Student: The target is a type II toxin-antitoxin system RelE/ParE family toxin from Streptomycetaceae.

Target sequence: MYALKYDATIAAVWDSLPPSVSARLSDVLASACTDPFTVTVPYGEDDGIMRMLVLDEVLVVIYLGHQTKTLHIYQIDYLG

Starting antibody Fv, numbered sequentially along each chain: VH: EVQLVESGGGLVQPDGSLRLSCAVSGYSDDDDLLINWIRQTPGKGLEWVASVNFDDDTHYNPSVKGRITISRDGSKNTFYLQMNSLRAEDTAVYYCAKQEDEYFSEYLDVWGQGTLVTVSS VL: DIQLTQSPSSLSASVGDRVTITCRASKSLTYFERSLLNWYQQKPGRAPKLLIYAASKLQSGVPSRFSGSGSGTHFTLTISSLQPEDFATYYCQQANLVPDTFGQGTKVEIK

Modelled complex:
Amino acid sequence: MYALKYDATIAAVWDSLPPSVSARLSDVLASACTDPFTVTVPYGEDDGIMRMLVLDEVLVVIYLGHQTKTLHIYQIDYLG
Amino acid sequence: EVQLVESGGGLVQPDGSLRLSCAVSGYSDDDDLLINWIRQTPGKGLEWVASVNFDDDTHYNPSVKGRITISRDGSKNTFYLQMNSLRAEDTAVYYCAKQEDEYFSEYLDVWGQGTLVTVSS
Amino acid sequence: DIQLTQSPSSLSASVGDRVTITCRASKSLTYFERSLLNWYQQKPGRAPKLLIYAASKLQSGVPSRFSGSGSGTHFTLTISSLQPEDFATYYCQQANLVPDTFGQGTKVEIK
């Protein structure tokens, strides 16, 4: 199971999301940490490292550290 | 402070086998240890060999294809590098090193002092 | 695989000199605003020691005369005023894409 990593900037964006959106994002991120390739798509070239998590109102850019088994949130875009 | 000590190096014949050990101390029970083996030939640079994370996921340099296995004991404080079918090009000083990450950045913050493996015909 | 090529392979310098070492990657190591390259120092008979991570972040306990910069495929390590203890071999490294790779090293010697 991948460990979820993010900095204070991402935490602030996440905390600013509507509660229902934040809850959905949390559920899908938990799924991504279990199996990132089933719930994400490539960001750019399919290198297995840069991924996107696409929800109706939210786009998340993710970096996968396979050796450390970490899932890093680089960016959260709220589209609503 | 986390400390790493390698052992098990020595002289071995071609096609022989050798098991290296990396003893880790000074860590807390909550530490998620990620251990790498890196080798260095005399007068040459560094080559990453293998890694094992806290979930027992392993990764290998293609150059050691099928001949080298990284593992750890059940106590999680000793890590092993099993080397089989040894060749002259495997002669090197072998280091174990602890991998850390800080958001987006992964690096080797603590290294052992190394153990010499010599493969001679 | 990502190849890292350092320049120069060796250099001679005097105490007090400004020294610059470069590392070039075969692929960009920059992900948005983060550059994922590390620098290590190795003295003879010793293991490498981490100096710089994320291209420019100074590891705890490393003197401030060391600095790192660069992005994309081009990175530099600078020693602003070389000290006697800085005569060593320096390596760049990337550890984010398997297999991990190191530069071939740059030996800094006394002139």
């Amino acid at each position: 199971m991948y460990a979820l990593k993010y900095d204070a900037t991402i935490a602030a964006v996440w905390d600013s999301l509507p509660p229902s959106v934040s809850a959905r994002l949390s559920d899908v991120l938990a799924s991504a940490c279990t199996d990132p390739f089933t719930v994400t798509v490539p960001y750019g070239e399919d290198d297995g490292i840069m991924r996107m998590l696409v929800l109706d109102e939210v786009l998340v850019v993710i970096y996968l550290g396979h050796q450390t088994k970490t899932l890093h949130i680089y960016q959260i875009d709220y589209l609503g | 402070e986390v400390q790493l000590v390698e052992s098990g190096g020595g002289l071995v014949q071609p096609d022989g086998s050798l098991r290296l050990s990396c003893a880790v101390s000074g860590y807390s029970d909550d530490d998620d240890l990620l251990i790498n083996w890196i080798r260095q030939t005399p007068g040459k640079g560094l080559e990453w060999v293998a890694s094992v994370n806290f979930d027992d996921d392993t990764h290998y340099n293609p150059s050691v294809k099928g001949r080298i296995t990284i593992s750890r004991d059940g106590s999680k404080n000793t890590f092993y590098l099993q080397m089989n079918s040894l060749r002259a090009e495997d002669t090197a000083v072998y280091y174990c090193a602890k991998q850390e990450d800080e958001y987006f950045s992964e690096y080797l913050d603590v290294w052992g002092q190394g153990t010499l493996v010599t493969v001679s015909s | 695989d990502i190849q890292l090529t350092q320049s120069p392979s060796s250099l001679s310098a005097s105490v007090g000199d400004r020294v610059t070492i470069t590392c070039r990657a075969s692929k960009s190591l920059t992900y948005f605003e983060r550059s994922l390259l590390n620098w290590y120092q190795q003295k003879p008979g010793r293991a490498p020691k981490l100096l710089i991570y994320a291209a420019s972040k100074l590891q705890s306990g490393v003197p401030s005369r060391f600095s790192g910069s660069g992005s994309g495929t081009h990175f530099t390590l600078t020693i602003s005023s070389l000290q006697p203890e800085d005569f060593a071999t320096y390596y760049c490294q990337q550890a984010n894409l398997v297999p991990d790779t190191f530069g071939q090293g740059t030996k800094v010697e006394i002139k």

Tutor: Every structure here is computed, and every effect comes from comparing predicted interfaces rather than from measurement.

Student: Is binding predicted to survive heavy Phe54 to Leu with heavy Glu106 to Gln?

Tutor: No, it weakens. In the starting design, our template, Phe54 in CDR-H2 grazes target Thr68 and Lys69, while Glu106 in CDR-H3 hydrogen-bonds to Thr68 and rests against it. The variant has no reliable pose, so I can't say whether losing the ring or the charge matters more.

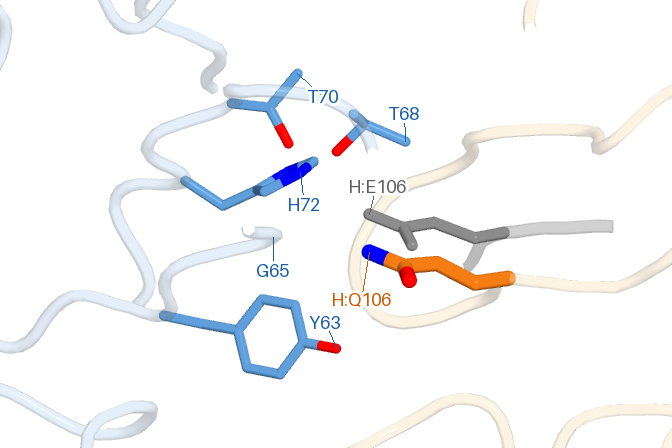
Heavy Glu106 to Gln near target Tyr63 and Thr68, with the old side chain gray, the new one orange and the target's residues blue. Here and below, any dashes link polar atoms that lie close in one sampled model; the discussion ignores those that don't recur across predictions.

Student: What's the verdict on heavy Gln99 to Ser with light Asn96 to Trp?

Tutor: Unfavourable, with weaker predicted binding. Gln99 in CDR-H3 only brushes target Gln67 and Thr68, but Asn96 in CDR-L3 lies against target Tyr63 and hydrogen-bonds to it. A bulky indole may not fit there, though the variant's placement is uncertain and Ser could share the blame.

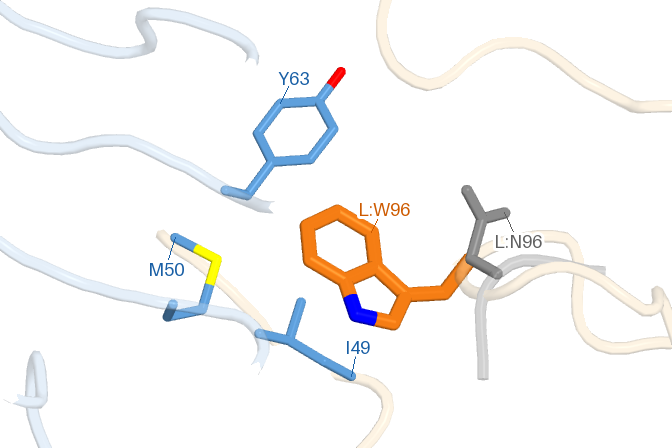
Light Asn96 to Trp beside target Ile49, Met50 and Tyr63.

Student: Do heavy Asp55 to Tyr and heavy Tyr103 to Leu render the binder less effective?

Tutor: No, it is predicted to be about equally effective, so the template stays. In CDR-H2, Tyr55 lies against target Lys69, where Asp made a salt bridge. In CDR-H3, Tyr103 leans on target Asp7, whereas Leu hardly reaches Asp7 or His72. Light Tyr31 also picks up target Ile49. The new packing may offset the losses.

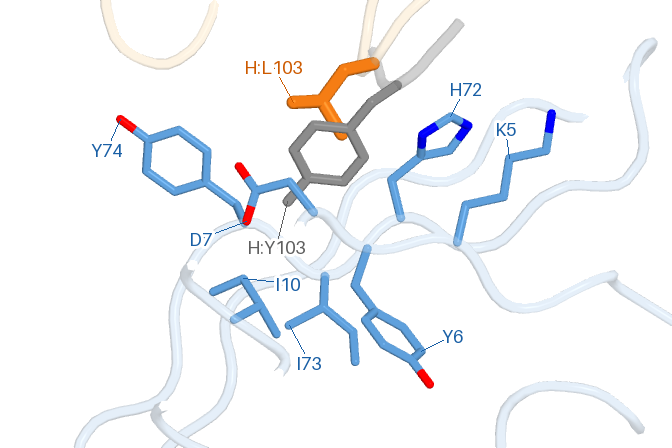
Heavy Tyr103 to Leu near target Asp7, His72 and Tyr74.

Student: Does light Asp100 to Phe give better affinity than the template has?

Tutor: No, poorer predicted affinity. Asp100 in CDR-L3 accepts a hydrogen bond from Gln67, on a target loop. The variant yields no trustworthy pose, but Phe cannot make that bond, which suggests this position needs a polar partner for the glutamine's amide.

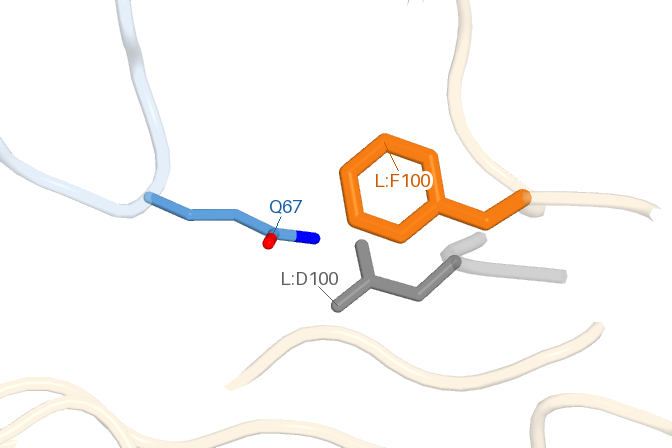
Light Asp100 to Phe beside target Gln67.

Student: Is it true, as my colleague thinks, that the heavy Asp57 to Val variant binds more poorly?

Tutor: Yes, the prediction agrees. Asp57 in CDR-H2 sits against target Lys69 and forms a salt bridge with it. With Val, the complex cannot be placed with confidence. The lost charge is the likely cause, and this acid may matter more than Asp55, whose removal is tolerated in a paired variant.

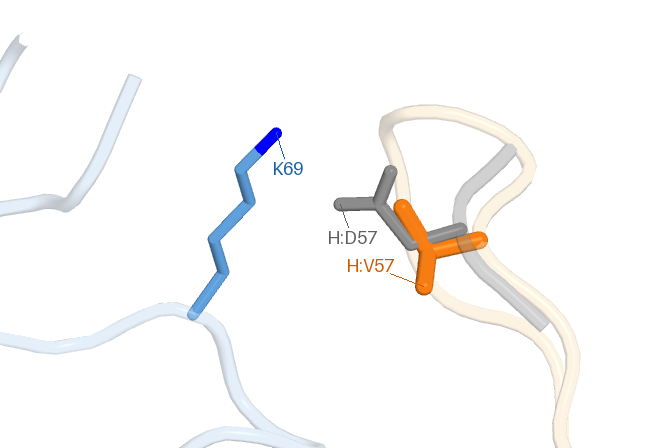
Heavy Asp57 to Val beside target Lys69.

Student: Does binding survive heavy Gln99 to Arg intact?

Tutor: Yes, and it is predicted to improve, making this the new template. Where Gln scarcely meets the target, Arg lies against Gln67 and Thr68 and hydrogen-bonds to Gln67. Its length and donor groups seem to let it reach that loop, outweighing the loss of a backbone hydrogen bond from light Ala95 to Gln67.

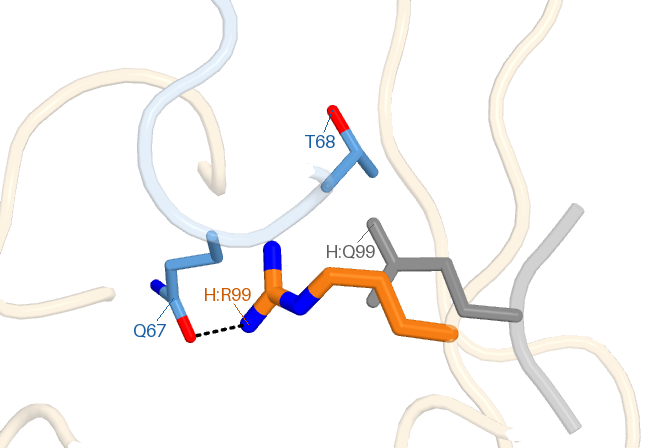
Heavy Gln99 to Arg beside target Gln67 and Thr68.

Student: What's the verdict on heavy Glu106 to Leu?

Tutor: Very unfavourable, with much weaker predicted binding. Glu106 touches target Thr68 and hydrogen-bonds to it, while the Leu variant has no dependable pose. A nonpolar side chain probably suits this polar spot badly. The earlier variant carrying Gln here also falls short, hinting that the charge helps, but it has another replacement too.

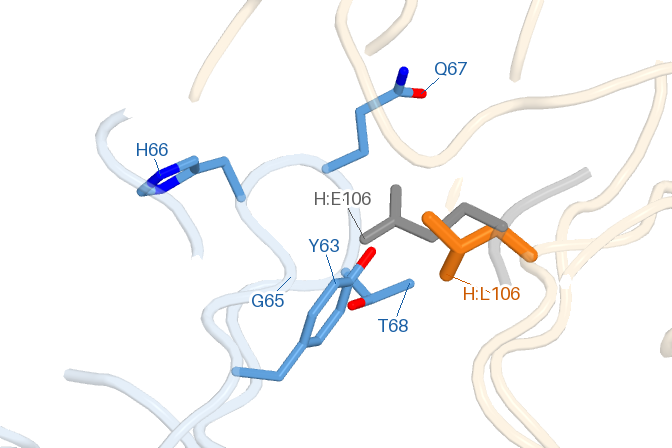
Heavy Glu106 to Leu near target Tyr63, Gln67 and Thr68.

Student: Do heavy Arg99 to Tyr and light Glu33 to Trp make the binder less effective?

Tutor: Yes, far less effective in the prediction. The variant gives up Arg99, with its hydrogen bond to target Gln67 and its packing on Gln67 and Thr68. Glu33 in CDR-L1 only skims target Tyr74. Either new ring might crowd the interface, but without a reliable pose I can't tell.

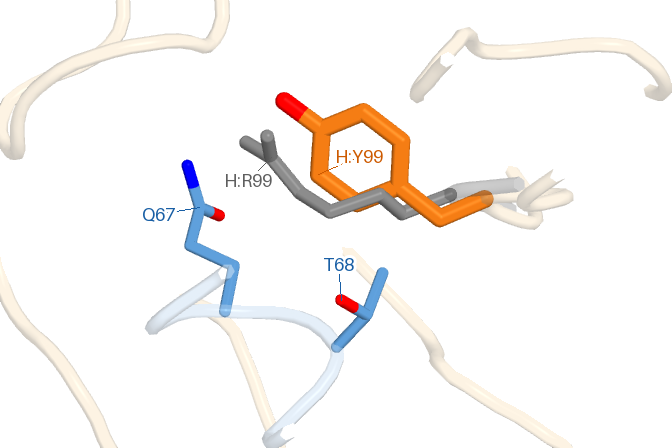
Heavy Arg99 to Tyr beside target Gln67 and Thr68.

Student: Does heavy Ser51 to Tyr give better affinity than the template?

Tutor: No, the predicted affinity is poorer. Ser51 in CDR-H2 hydrogen-bonds to target Gln67. Tyr has a hydroxyl too, but holds it much farther out on a ring. Its placement is unresolved, so I can only infer that the space is too tight.

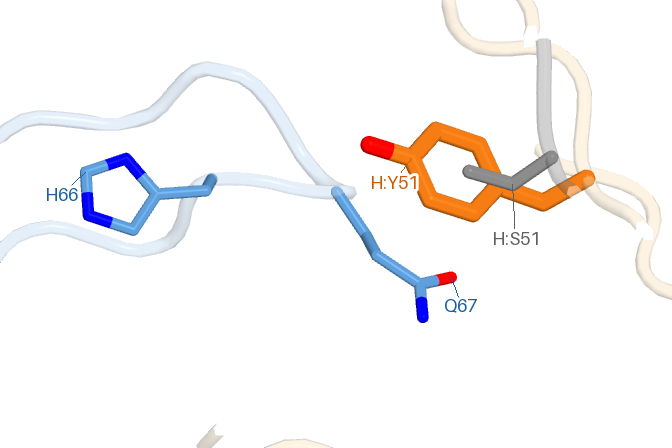
Heavy Ser51 to Tyr beside target His66 and Gln67.

Student: My colleague thinks the light Ala95 to Ile variant binds more poorly. Is that true?

Tutor: No, predicted binding is comparable, and the template is unchanged. Ala95 in CDR-L3 now only grazes target Gln67, and Ile makes no lasting contact. Elsewhere, heavy Tyr103 gains packing on target Tyr6 and His72 and a hydrogen bond to the backbone of target Ile73, while light Asn96 loses its packing on target Tyr63. These shifts may cancel.

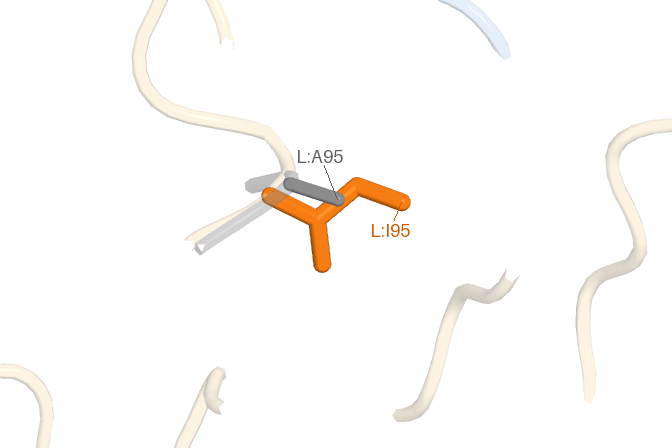
Light Ala95 to Ile, with no target residue close enough to be drawn.

Student: Does binding survive heavy Ser51 to Thr with light Tyr31 to His?

Tutor: No, it is predicted to weaken. Thr keeps the hydrogen bond to target Gln67 and adds packing there. In CDR-L1, Tyr31 covers target Ile49, Met50 and Tyr63, whereas the smaller, more polar His only brushes Asp47 and Met50. Heavy Arg99 also loses its bond to Gln67, although heavy His59 gains one to the backbone of target His66. Uncovering the hydrophobic patch is a plausible cost, but neither replacement is tested alone.

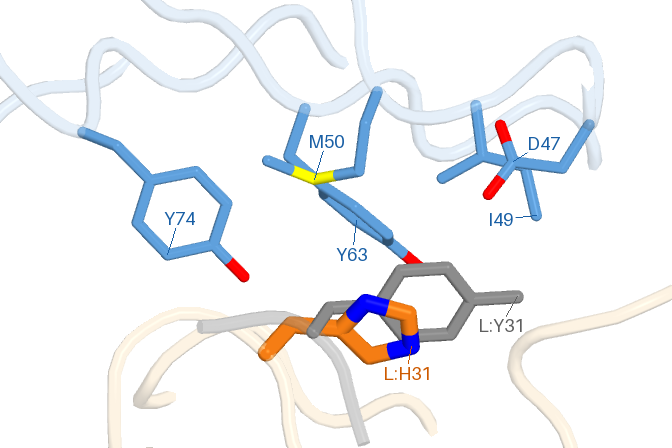
Light Tyr31 to His near target Asp47, Ile49, Met50 and Tyr63.

Student: What's the verdict on heavy His59 to Phe with heavy Phe104 to Ile?

Tutor: Very favourable: predicted binding improves greatly, and this becomes the template. In CDR-H2, His59 rests on target Gln67, while Phe spans His66 as well. In CDR-H3, Ile104 keeps target Tyr63 and His72 but gives up Tyr74. Heavy Arg99 loses its packing on target Thr68, heavy Glu106 its hydrogen bond to Thr68, and light Phe32 its contact with target Tyr43. Broader cover of the loop by Phe59 may help, but the contacts don't explain so large a gain, and the credit belongs to the pair.

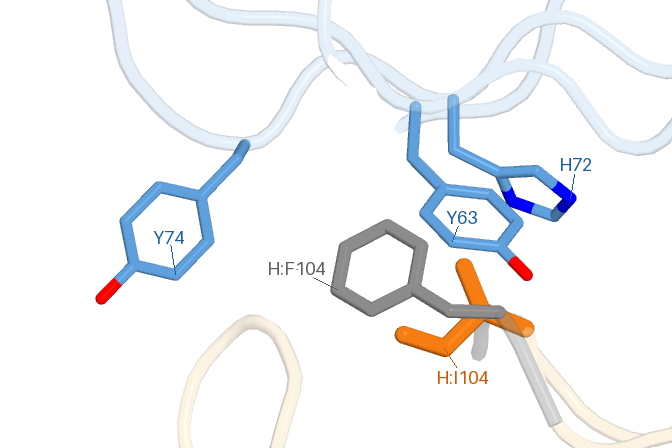
Heavy Phe104 to Ile beside target Tyr63, His72 and Tyr74.

Student: Do heavy Leu34 to Ile and light Leu97 to Ile render the binder less effective?

Tutor: No, it is predicted to be more effective, and both join the template. Heavy position 34 in CDR-H1 sits against target Thr68 before and after, as light position 97 in CDR-L3 does against target Ile49. Ile branches closer to the backbone and might fit more snugly, but the unchanged partners leave the gain unexplained.

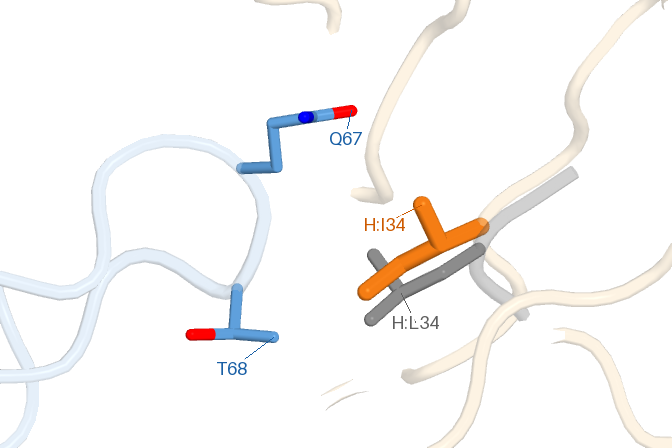
Heavy Leu34 to Ile beside target Gln67 and Thr68.

Student: Does heavy Tyr103 to His with light Phe32 to Leu give better affinity?

Tutor: No, poorer predicted affinity. Tyr103 lies against target His72, whereas His103 hydrogen-bonds to it through its own backbone. Phe32 in CDR-L1 spreads over Met50, Val61, Ile62, Tyr63 and Tyr74 on the target's strands, and Leu loses Val61 and Ile62. Light Tyr31 also slips off target Ile49. A broad ring seems to fill this hydrophobic surface better, though His103 may contribute to the decline.

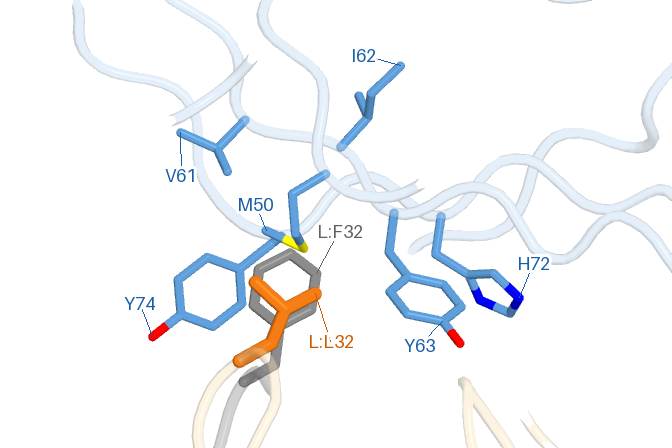
Light Phe32 to Leu near target Met50, Val61, Ile62, Tyr63 and Tyr74.

Student: Is my colleague right that heavy Phe54 to Leu with light Leu36 to Phe binds more poorly than the template?

Tutor: Yes, far more poorly in the prediction. Phe54 now rests on target Thr68 and Lys69, and Leu36 in CDR-L1 grazes target Tyr63, but neither replacement holds a stable contact. Heavy Asn53 shifts its hydrogen bond from the backbone of target Gln67 to that of His66. Heavy Tyr103 leaves target His72 and light Tyr31 leaves Ile49. Heavy Asp55 gains a bond to the backbone of target Met1 and heavy Arg99 regains Thr68, apparently without compensating. Both variants with Leu54 do worse, which suggests the ring matters, though neither isolates it.

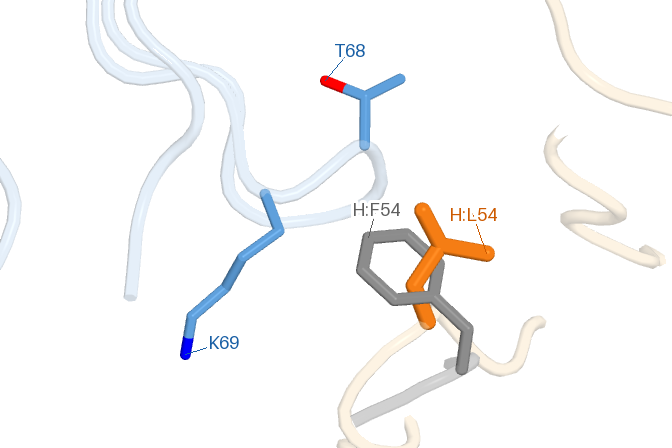
Heavy Phe54 to Leu beside target Thr68 and Lys69.

Student: Which design is best overall?

Tutor: The template carrying heavy Leu34 to Ile, His59 to Phe, Gln99 to Arg and Phe104 to Ile, plus light Leu97 to Ile. It is predicted to bind far better than the start, with a confidently modelled interface.

Final sequence: VH: EVQLVESGGGLVQPDGSLRLSCAVSGYSDDDDLIINWIRQTPGKGLEWVASVNFDDDTFYNPSVKGRITISRDGSKNTFYLQMNSLRAEDTAVYYCAKREDEYISEYLDVWGQGTLVTVSS VL: DIQLTQSPSSLSASVGDRVTITCRASKSLTYFERSLLNWYQQKPGRAPKLLIYAASKLQSGVPSRFSGSGSGTHFTLTISSLQPEDFATYYCQQANIVPDTFGQGTKVEIK

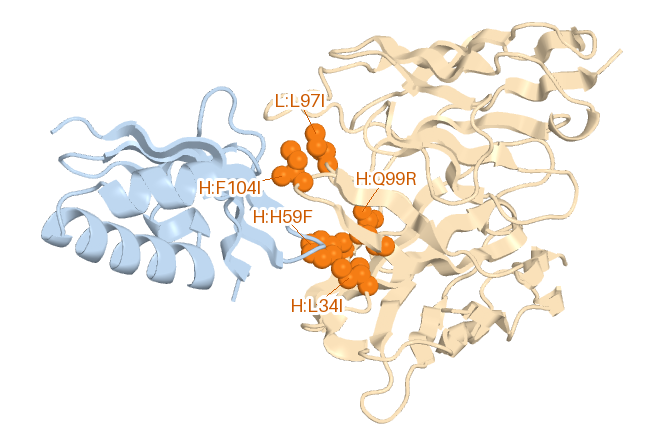
The whole final complex, with the target pale blue, the binder pale orange and side chains that differ from the start as orange spheres.

Student: So what does this target want from a binder?

Tutor: The predictions favour polar partners around target Gln67: a small hydroxyl at heavy 51, Asn at heavy 53 for its backbone, a long donor such as Arg at heavy 99, and Asp at light 100. Beside them, heavy Ile34, Phe54, Phe59 and Glu106 cover the stretch from His66 to Lys69. Target Lys69 calls for an acid, especially at heavy 57.

On the hydrophobic surface around target Ile49, Met50, Val61 and Tyr63, they favour aromatic rings at light 31 and 32, with light Ile97 against Ile49 and heavy Ile104 against Tyr63 and His72. Light Asn96 supplies a hydrogen bond to Tyr63.

They argue against nonpolar replacements for heavy Asp57, heavy Glu106 and light Asp100, and against a bulky ring at heavy 51. Less certainly, since the evidence comes from paired replacements, they disfavour large rings at heavy 99 and light 96, and shrinking the aromatics at heavy 54, light 31 and light 32.